# Recognition of a Bacterial Killer Suppression Protein by a Nanobody

The target is a bacterial killer suppression protein, or possibly one domain of it. Its site combines helical surfaces with a strand and neighbouring loops. The binder is a 113-residue nanobody, numbered sequentially along its chain.

Target sequence: MEVLFATRKLQRRLNSMAELRKAYGDPMARKIALRLQQMSAARHLGDLRNLPGRWHELTGDLQDCLACDLAGPYRLIFRPTEESPPRSAGGGLDWSAVDSVTVTDIDDYH

Starting nanobody: QVQLVESGGGLVQPGRSLRLSCAASGYTFFILVMAWYRQAPGKQRELVASIDVFNITKYADSVKGRFTISRDNGKNTVYLQMNSLKPEDTAVYYCNVINRGYWGQGTQVTVSS

Computed backbone of the complex, before any changes:
């Protein structure tokens, strides 16, 4: 699956293990690298649903964004790259129809 | 979005070595699970070796101890070192990102006396 980054700053930080460790420290860097690898290796979001990392949709102000677990209280926030992403019958995202995502943030659950 | 070009194939005698290269273009190369596949005439394409972001490798049983996958993230390149080549290693070898649906032309390896 295609993985893009919302800003050049994120793209630079997430471009190598050395940059990841510099920005986040080793435990976070390894988890971020693992999650990015899982995303890139998936055919679409549907492949992620049952993988380790608690991949899920967000609500409220982050409607149409998704999250997965990093180290400690941190999460990786991303969204479908398509502005009007495909919907399931239940109103959420059609995970099998999303094959490009944009990473927007690394955030604390707090 | 990632473009891949394989090279390094050829005709060699049994017991000799070859090194295949796969040049990738695109950002975020280091997060990709890179793999070498091969397809012999009349057979299905098979996974030969893979390498992940942590440089953890996997090999087909038929090539363990003879083939080594490696990557150079500075050059956006993945390699397959093939030692002690056998006639049964004859195939077209493909580089790809794991689970990607599109394939390049590959590079022919022929092991024959």
């Amino acid at each position: 699956m295609e993985v893009l980054f919302a800003t050049r700053k994120l793209q630079r930080r997430l471009n190598s293990m050395a940059e990841l460790r510099k920005a986040y420290g080793d435990p976070m860097a390894r988890k971020i690298a693992l999650r990015l690898q899982q995303m890139s290796a998936a055919r679409h979001l549907g492949d992620l649903r049952n993988l380790p990392g608690r991949w899920h949709e967000l609500t409220g102000d982050l409607q149409d964004c998704l999250a997965c677990d990093l180290a400690g209280p941190y999460r990786l926030i991303f969204r479908p790259t398509e502005e009007s992403p495909p919907r399931s019958a239940g109103g959420g995202l059609d995970w099998s129809a999303v094959d490009s995502v944009t990473v927007t943030d690394i955030d604390d659950y707090h | 979005q990632v473009q891949l070009v394989e090279s390094g194939g050829g005709l060699v005698q049994p017991g000799r070595s070859l090194r295949l290269s796969c040049a990738a273009s695109g950002y975020t190369f280091f997060i990709l699970v890179m793999a070498w596949y091969r397809q012999a005439p009349g057979k299905q394409r098979e996974l030969v070796a893979s390498i992940d972001v942590f440089n953890i490798t996997k090999y087909a049983d038929s090539v363990k101890g003879r083939f080594t996958i490696s990557r150079d993230n500075g050059k956006n390149t993945v390699y397959l070192q093939m030692n002690s080549l056998k006639p049964e290693d004859t195939a077209v070898y493909y580089c790809n990102v794991i689970n990607r649906g599109y394939w390049g032309q590959g590079t022919q390896v022929t092991v024959s006396s």

Initially, the nanobody's CDR1 lies against the target's N-terminal strand, the Leu14–Leu20 stretch, and Leu36, Gln37 and Ser40. CDR2 meets the helix spanning target Arg30 to Gln37, and CDR3 reaches target Ala41.

All structures and binding changes here are computational predictions, not laboratory measurements. Each mutant carries two nanobody swaps and is compared with the working design, the best so far.

## 1. Thr28Asn and Arg100His

With Thr28Asn and Arg100His, predicted affinity increases. In CDR1, Asn28 trades threonine's packing on target Phe5 for a hydrogen bond to the Leu14 backbone. In CDR3, Arg100 has no stable contact, whereas His100 hydrogen-bonds to target Ser40 and the backbones of Met1 and Ser40. These bonds plausibly outweigh the lost backbone bond from nanobody Ile31 to target Ser40. Both swaps are kept.

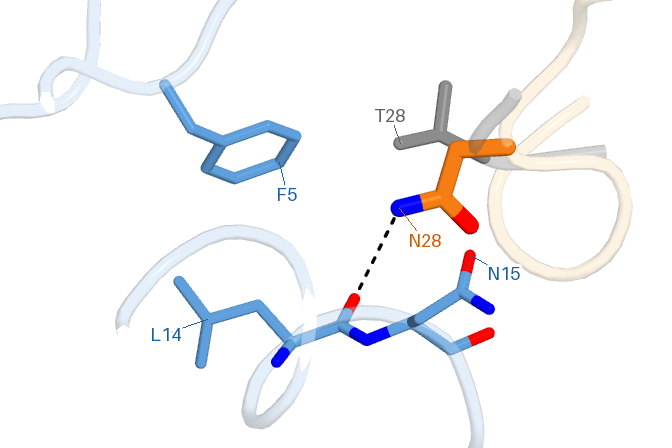
Thr28Asn near target Phe5, Leu14 and Asn15, with the old side chain gray, the new one orange and target residues blue. These views use one predicted model apiece and draw its polar contacts as dashes; the text counts only contacts that most of the models share.

## 2. Asn28Tyr and Phe30His

Asn28Tyr with Phe30His ranks far worse and cannot be placed reliably. Tyrosine replaces the small amide bonded to the target backbone, while histidine makes polar the ring that packs on target Leu14, Asn15, Ser16 and Leu20. Either could disrupt the fit.

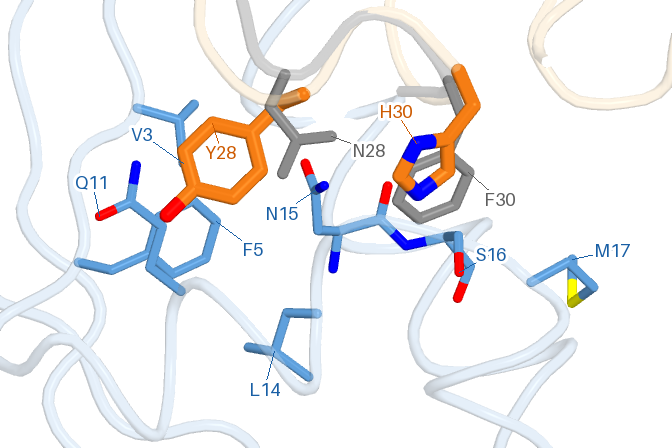
Asn28Tyr and Phe30His, overlaid on the earlier pose, near target Phe5 and Leu14–Met17.

## 3. Leu32Phe and Val33Ile

Predicted affinity rises with Leu32Phe and Val33Ile in CDR1. Phe32, like leucine, only grazes target Ser40. Ile33 keeps valine's packing on target Gln37, where its extra carbon may improve the fit. Nanobody Asn28 gains a bond to the target's Val3 backbone, while His100 loses its bond to Met1. Both swaps join the working design.

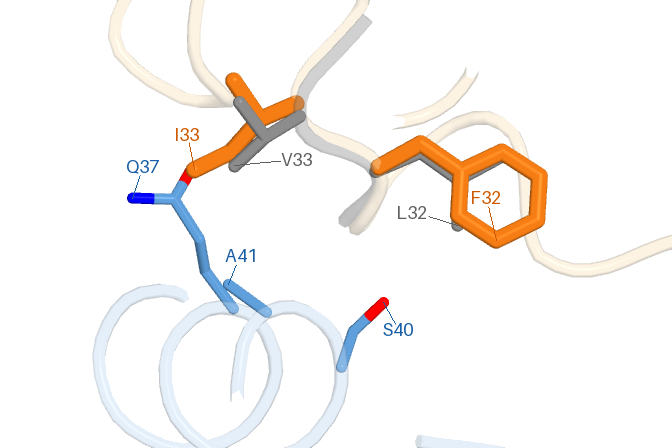
Val33Ile and Leu32Phe beside target Gln37, Ser40 and Ala41.

## 4. Tyr27Phe and Ile31Val

Tyr27Phe and Ile31Val lower predicted affinity sharply. In CDR1, Phe27 packs on target Leu4, where tyrosine only brushed Gln11. The shorter Val31 keeps target Leu36 and Ser40 and adds a backbone bond, but loses Val3. Nanobody His100 exchanges a Ser40 bond for contact with Met1. This mixture does not readily explain so large a fall.

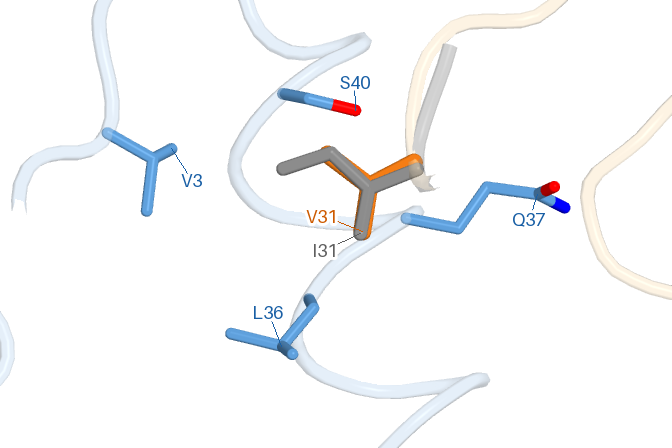
Ile31Val among target Val3, Leu36, Gln37 and Ser40.

## 5. Val53Ala and Gly101Asp

The mutant with Val53Ala and Gly101Asp ranks better. In CDR2, Ala53 gives up packing on target Gln37 but retains the backbone hydrogen bond. Position 101 in CDR3 stays free of lasting contacts. Nanobody Phe30 shifts from target Met17 and Ala33 toward Leu14, and His100 regains Met1, so the smaller residue may let the loops settle differently. Both swaps carry forward.

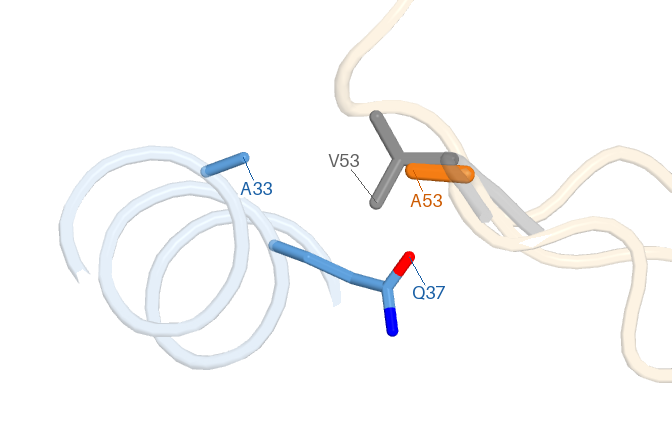
Val53Ala beside target Ala33 and Gln37.

## 6. Ile31His and Asp52Thr

Combining Ile31His and Asp52Thr causes a large decrease in predicted affinity, with no dependable pose. A polar ring replaces the aliphatic chain against target Leu36, and CDR2 loses the carboxylate position's original hydrogen-bonding group for target Gln37. Both changes could contribute.

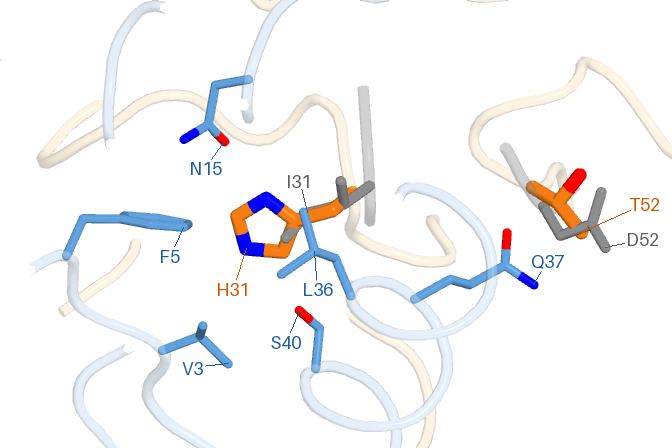
Ile31His and Asp52Thr near target Val3, Leu36, Gln37 and Ser40.

## 7. Ile31Leu and Phe54Tyr

Ile31Leu plus Phe54Tyr ranks far worse, and its placement is uncertain. Leucine moves the branch point of the side chain facing target Leu36. Tyrosine adds a hydroxyl to the CDR2 ring lying on target Arg30, Ala33 and Leu34. At least one of these contacts seems sensitive to small changes.

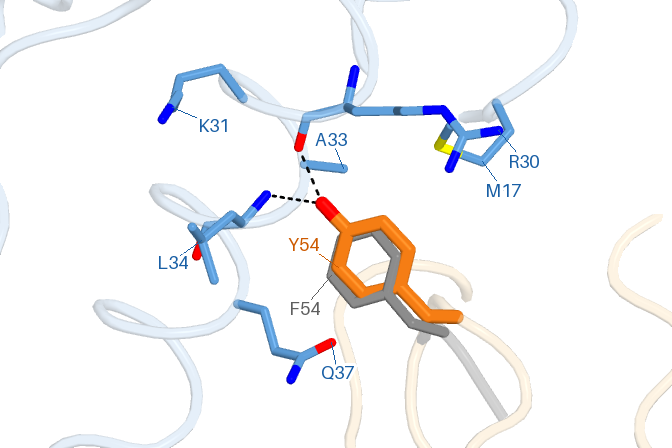
Phe54Tyr near target Met17, Arg30, Ala33 and Leu34.

## 8. Phe30Asn and Ala53Arg

With Phe30Asn and Ala53Arg, predicted affinity falls steeply and no trustworthy complex emerges. Asparagine offers little of phenylalanine's nonpolar surface to target Leu14 and Leu20. Arginine may also crowd the spot where the nanobody backbone approaches target Gln37.

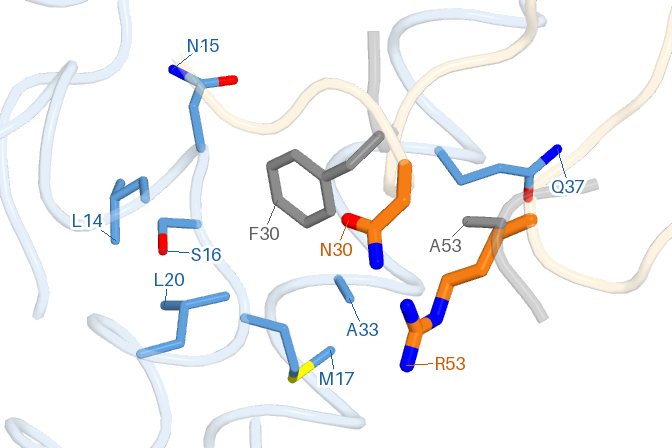
Phe30Asn and Ala53Arg near target Leu14–Met17, Leu20, Ala33 and Gln37.

## 9. Tyr27His and Asp52Thr

Predicted affinity decreases with Tyr27His and Asp52Thr. His27 skims target Gln11 and Asn15 but loses tyrosine's light touch on Val3 and Leu4. Thr52 lacks aspartate's hydrogen bond and packing with target Gln37, a plausible cost. Because a pose survives with Thr52 here, His31 probably contributes to the greater loss in mutant 6.

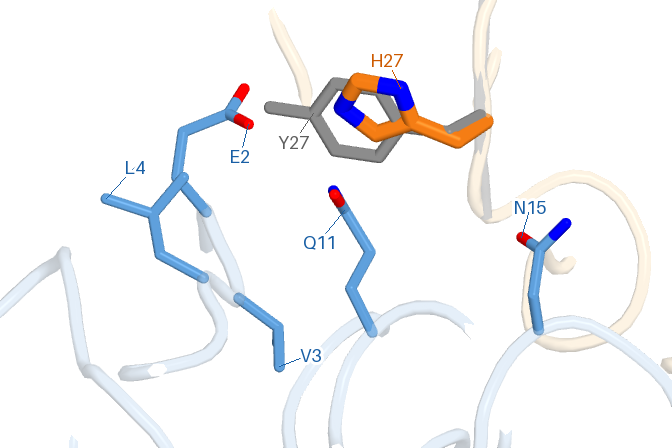
Tyr27His near target Val3, Leu4, Gln11 and Asn15.

## 10. Ala53Ile and His100Arg

Ala53Ile with His100Arg ranks far worse. Ile53 adds packing on target Ala33 and Gln37 and keeps the backbone bond. Arg100, however, loses histidine's hold on target Met1 and Ser40, and nanobody Asn28 moves from Val3 to Phe5 and Asn15. Losing histidine is a likely cause, though isoleucine's bulk may also hurt.

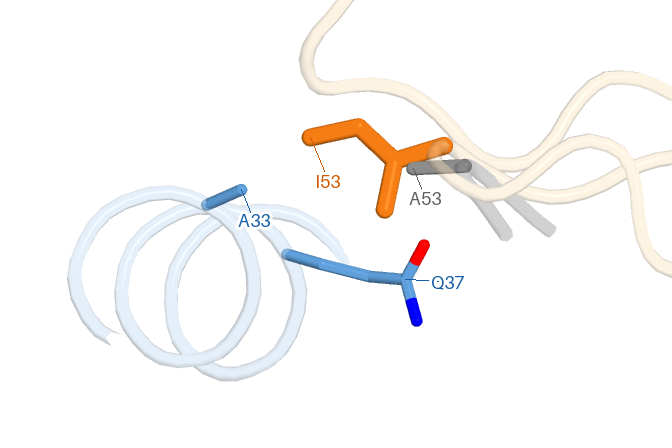
Ala53Ile beside target Ala33 and Gln37.

## 11. Val97Leu and Tyr102Trp

The CDR3 swaps Val97Leu and Tyr102Trp bring a large fall in predicted affinity. Leu97 loses valine's faint contact with target Ser40, and neither aromatic residue at 102 engages the target steadily. The effect may be indirect, since nanobody His100 leaves target Met1 and Asn28 loses its bond to Val3.

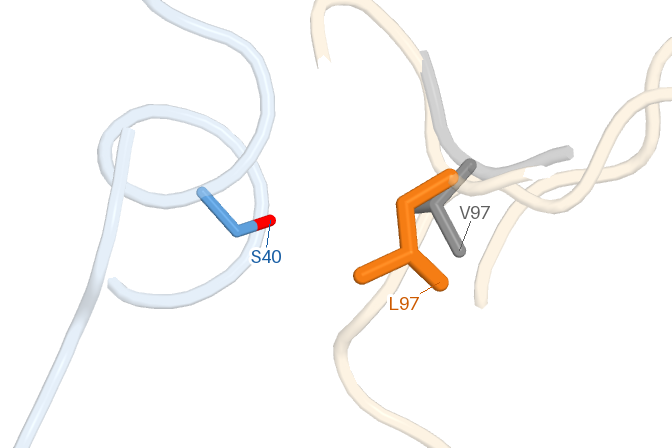
Val97Leu near target Ser40.

## 12. Val97Tyr and His100Asn

Val97Tyr and His100Asn together rank far worse, leaving the binding mode unresolved. Tyrosine adds considerable bulk near target Ser40. Asparagine can hydrogen-bond, but may lack the reach and ring surface with which histidine spans target Met1 and Ser40.

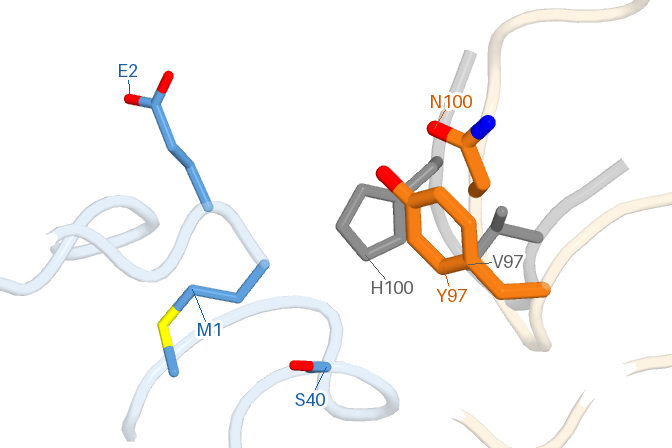
His100Asn and Val97Tyr near target Met1, Glu2 and Ser40.

## 13. Phe32Met and Ile33Val

Phe32Met with Ile33Val leaves predicted affinity essentially unchanged. Met32 brushes target Ser40 as phenylalanine does, and Val33 keeps Gln37 while losing Ala41. Both positions appear to tolerate some hydrophobic variation. The working design stays as it is.

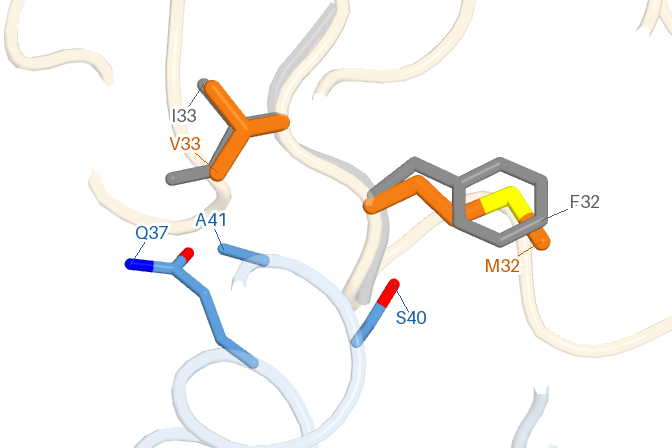
Ile33Val and Phe32Met beside target Gln37, Ser40 and Ala41.

## 14. Tyr27Phe and Asp52Phe

Predicted affinity drops sharply with Tyr27Phe and Asp52Phe, and no reliable pose is found. Phe52 is bulky and cannot replace aspartate's side-chain bond to target Gln37. Phe27 also appears in the poorly ranked mutant 4, so tyrosine's hydroxyl may matter despite its light contacts.

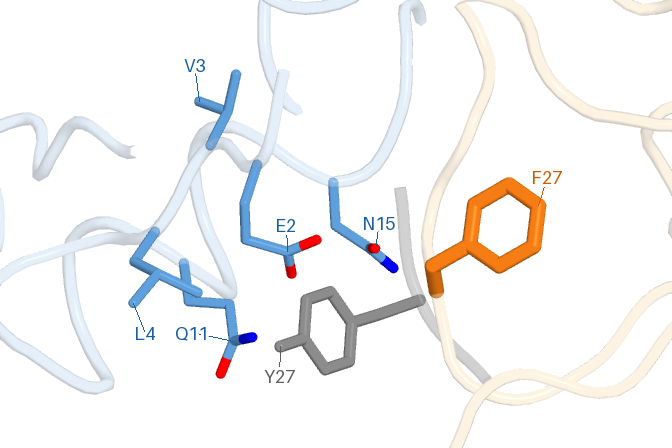
Tyr27Phe, overlaid on the earlier pose, near target Val3, Leu4, Gln11 and Asn15.

## 15. Val97Arg and His100Ser

The Val97Arg and His100Ser mutant ranks worse. Arg97 grazes target Met1 instead of Ser40, and Ser100, probably too short, loses histidine's contacts with both. Nanobody Ile31 regains a backbone bond to target Ser40, which apparently does not compensate.

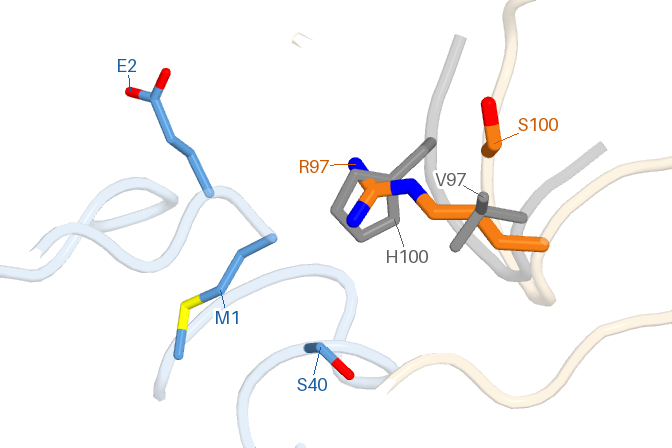
His100Ser and Val97Arg near target Met1, Glu2 and Ser40.

## 16. Phe30Val and Phe54Leu

Phe30Val and Phe54Leu greatly decrease predicted affinity and leave the pose in doubt. Both remain hydrophobic, but they remove the rings covering the target's Leu14–Leu20 stretch and Arg30–Leu34 surface. Size and shape seem to matter in at least one patch.

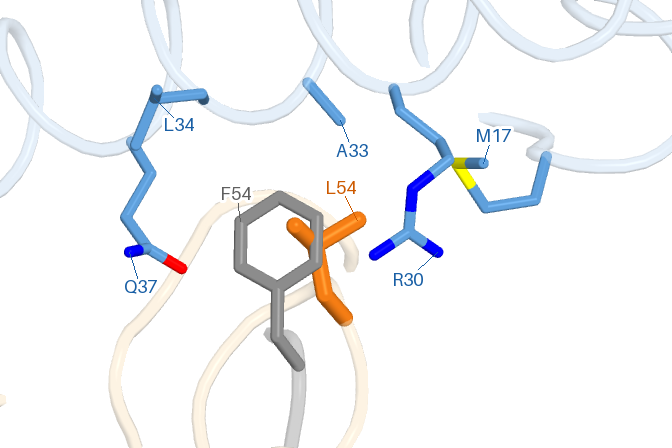
Phe54Leu near target Met17, Arg30, Ala33 and Leu34.

## 17. Phe30Leu and Phe32Leu

With Phe30Leu and Phe32Leu, the design ranks far worse. Leu30 retains only target Ser16, losing Leu14, Asn15 and Leu20. Leu32 keeps the marginal contact with target Ser40 that it has in the starting design, so position 30 is the likelier cause.

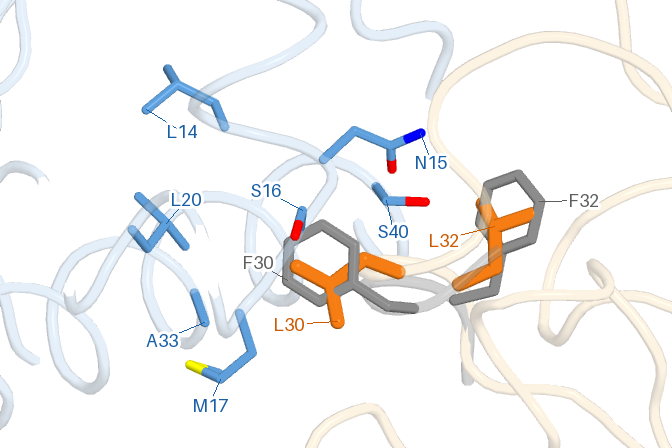
Phe30Leu and Phe32Leu near target Leu14–Met17, Leu20 and Ser40.

## 18. Phe30Ile and His100Leu

Predicted affinity falls heavily with Phe30Ile and His100Leu, and the complex cannot be modelled with confidence. Isoleucine probably covers too little of the target's Leu14–Leu20 stretch, while leucine's side chain cannot hydrogen-bond to the target's Met1 backbone.

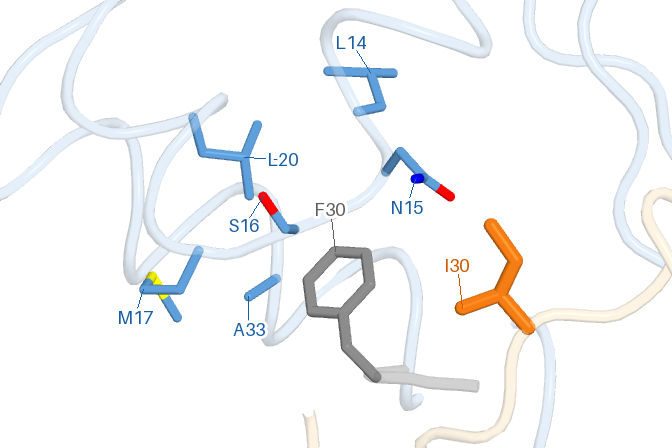
Phe30Ile, overlaid on the earlier pose, near target Leu14–Met17 and Leu20.

## What the target favors

The best design is mutant 5, carrying Thr28Asn, Leu32Phe, Val33Ile, Val53Ala, Arg100His and Gly101Asp. It ranks far better than the start, and its predicted interface is confident.

Final nanobody: QVQLVESGGGLVQPGRSLRLSCAASGYNFFIFIMAWYRQAPGKQRELVASIDAFNITKYADSVKGRFTISRDNGKNTVYLQMNSLKPEDTAVYYCNVINHDYWGQGTQVTVSS

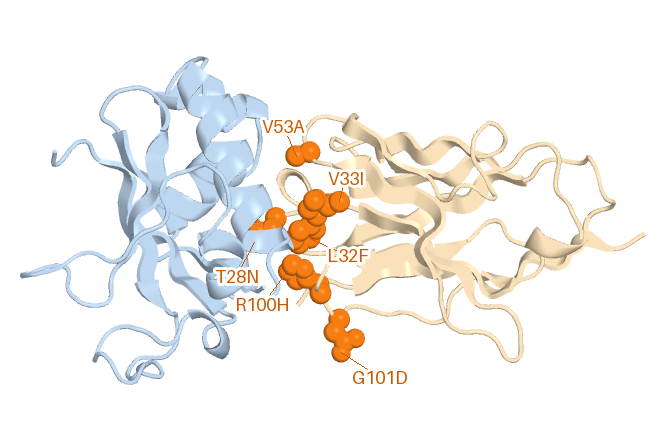
The final complex, with the target pale blue, the nanobody pale orange and side chains that differ from the start as orange spheres.

Since all swaps come in pairs, individual preferences are inferences. The predictions favor phenylalanine at nanobody position 30, against target Leu14, Asn15, Ser16 and Leu20, and at 54, against target Arg30, Ala33 and Leu34. Between these patches, isoleucine at 31 suits target Leu36.

Around target Gln37, they favor a hydrogen-bonding aspartate at 52, a small residue at 53 that bonds through its backbone, and isoleucine or valine at 33. The target's backbone offers further anchors: Val3 for nanobody Asn28, Ala41 for Asn99, and Met1 for His100, whose ring also packs on Ser40.

Position 32 appears to allow some hydrophobic variation. The predictions disfavor smaller or polar replacements at 30, the tested substitutes for Ile31, Asp52, Phe54 and His100, and bulk at 53 or 97. Even the lightly engaged Tyr27 seems best retained.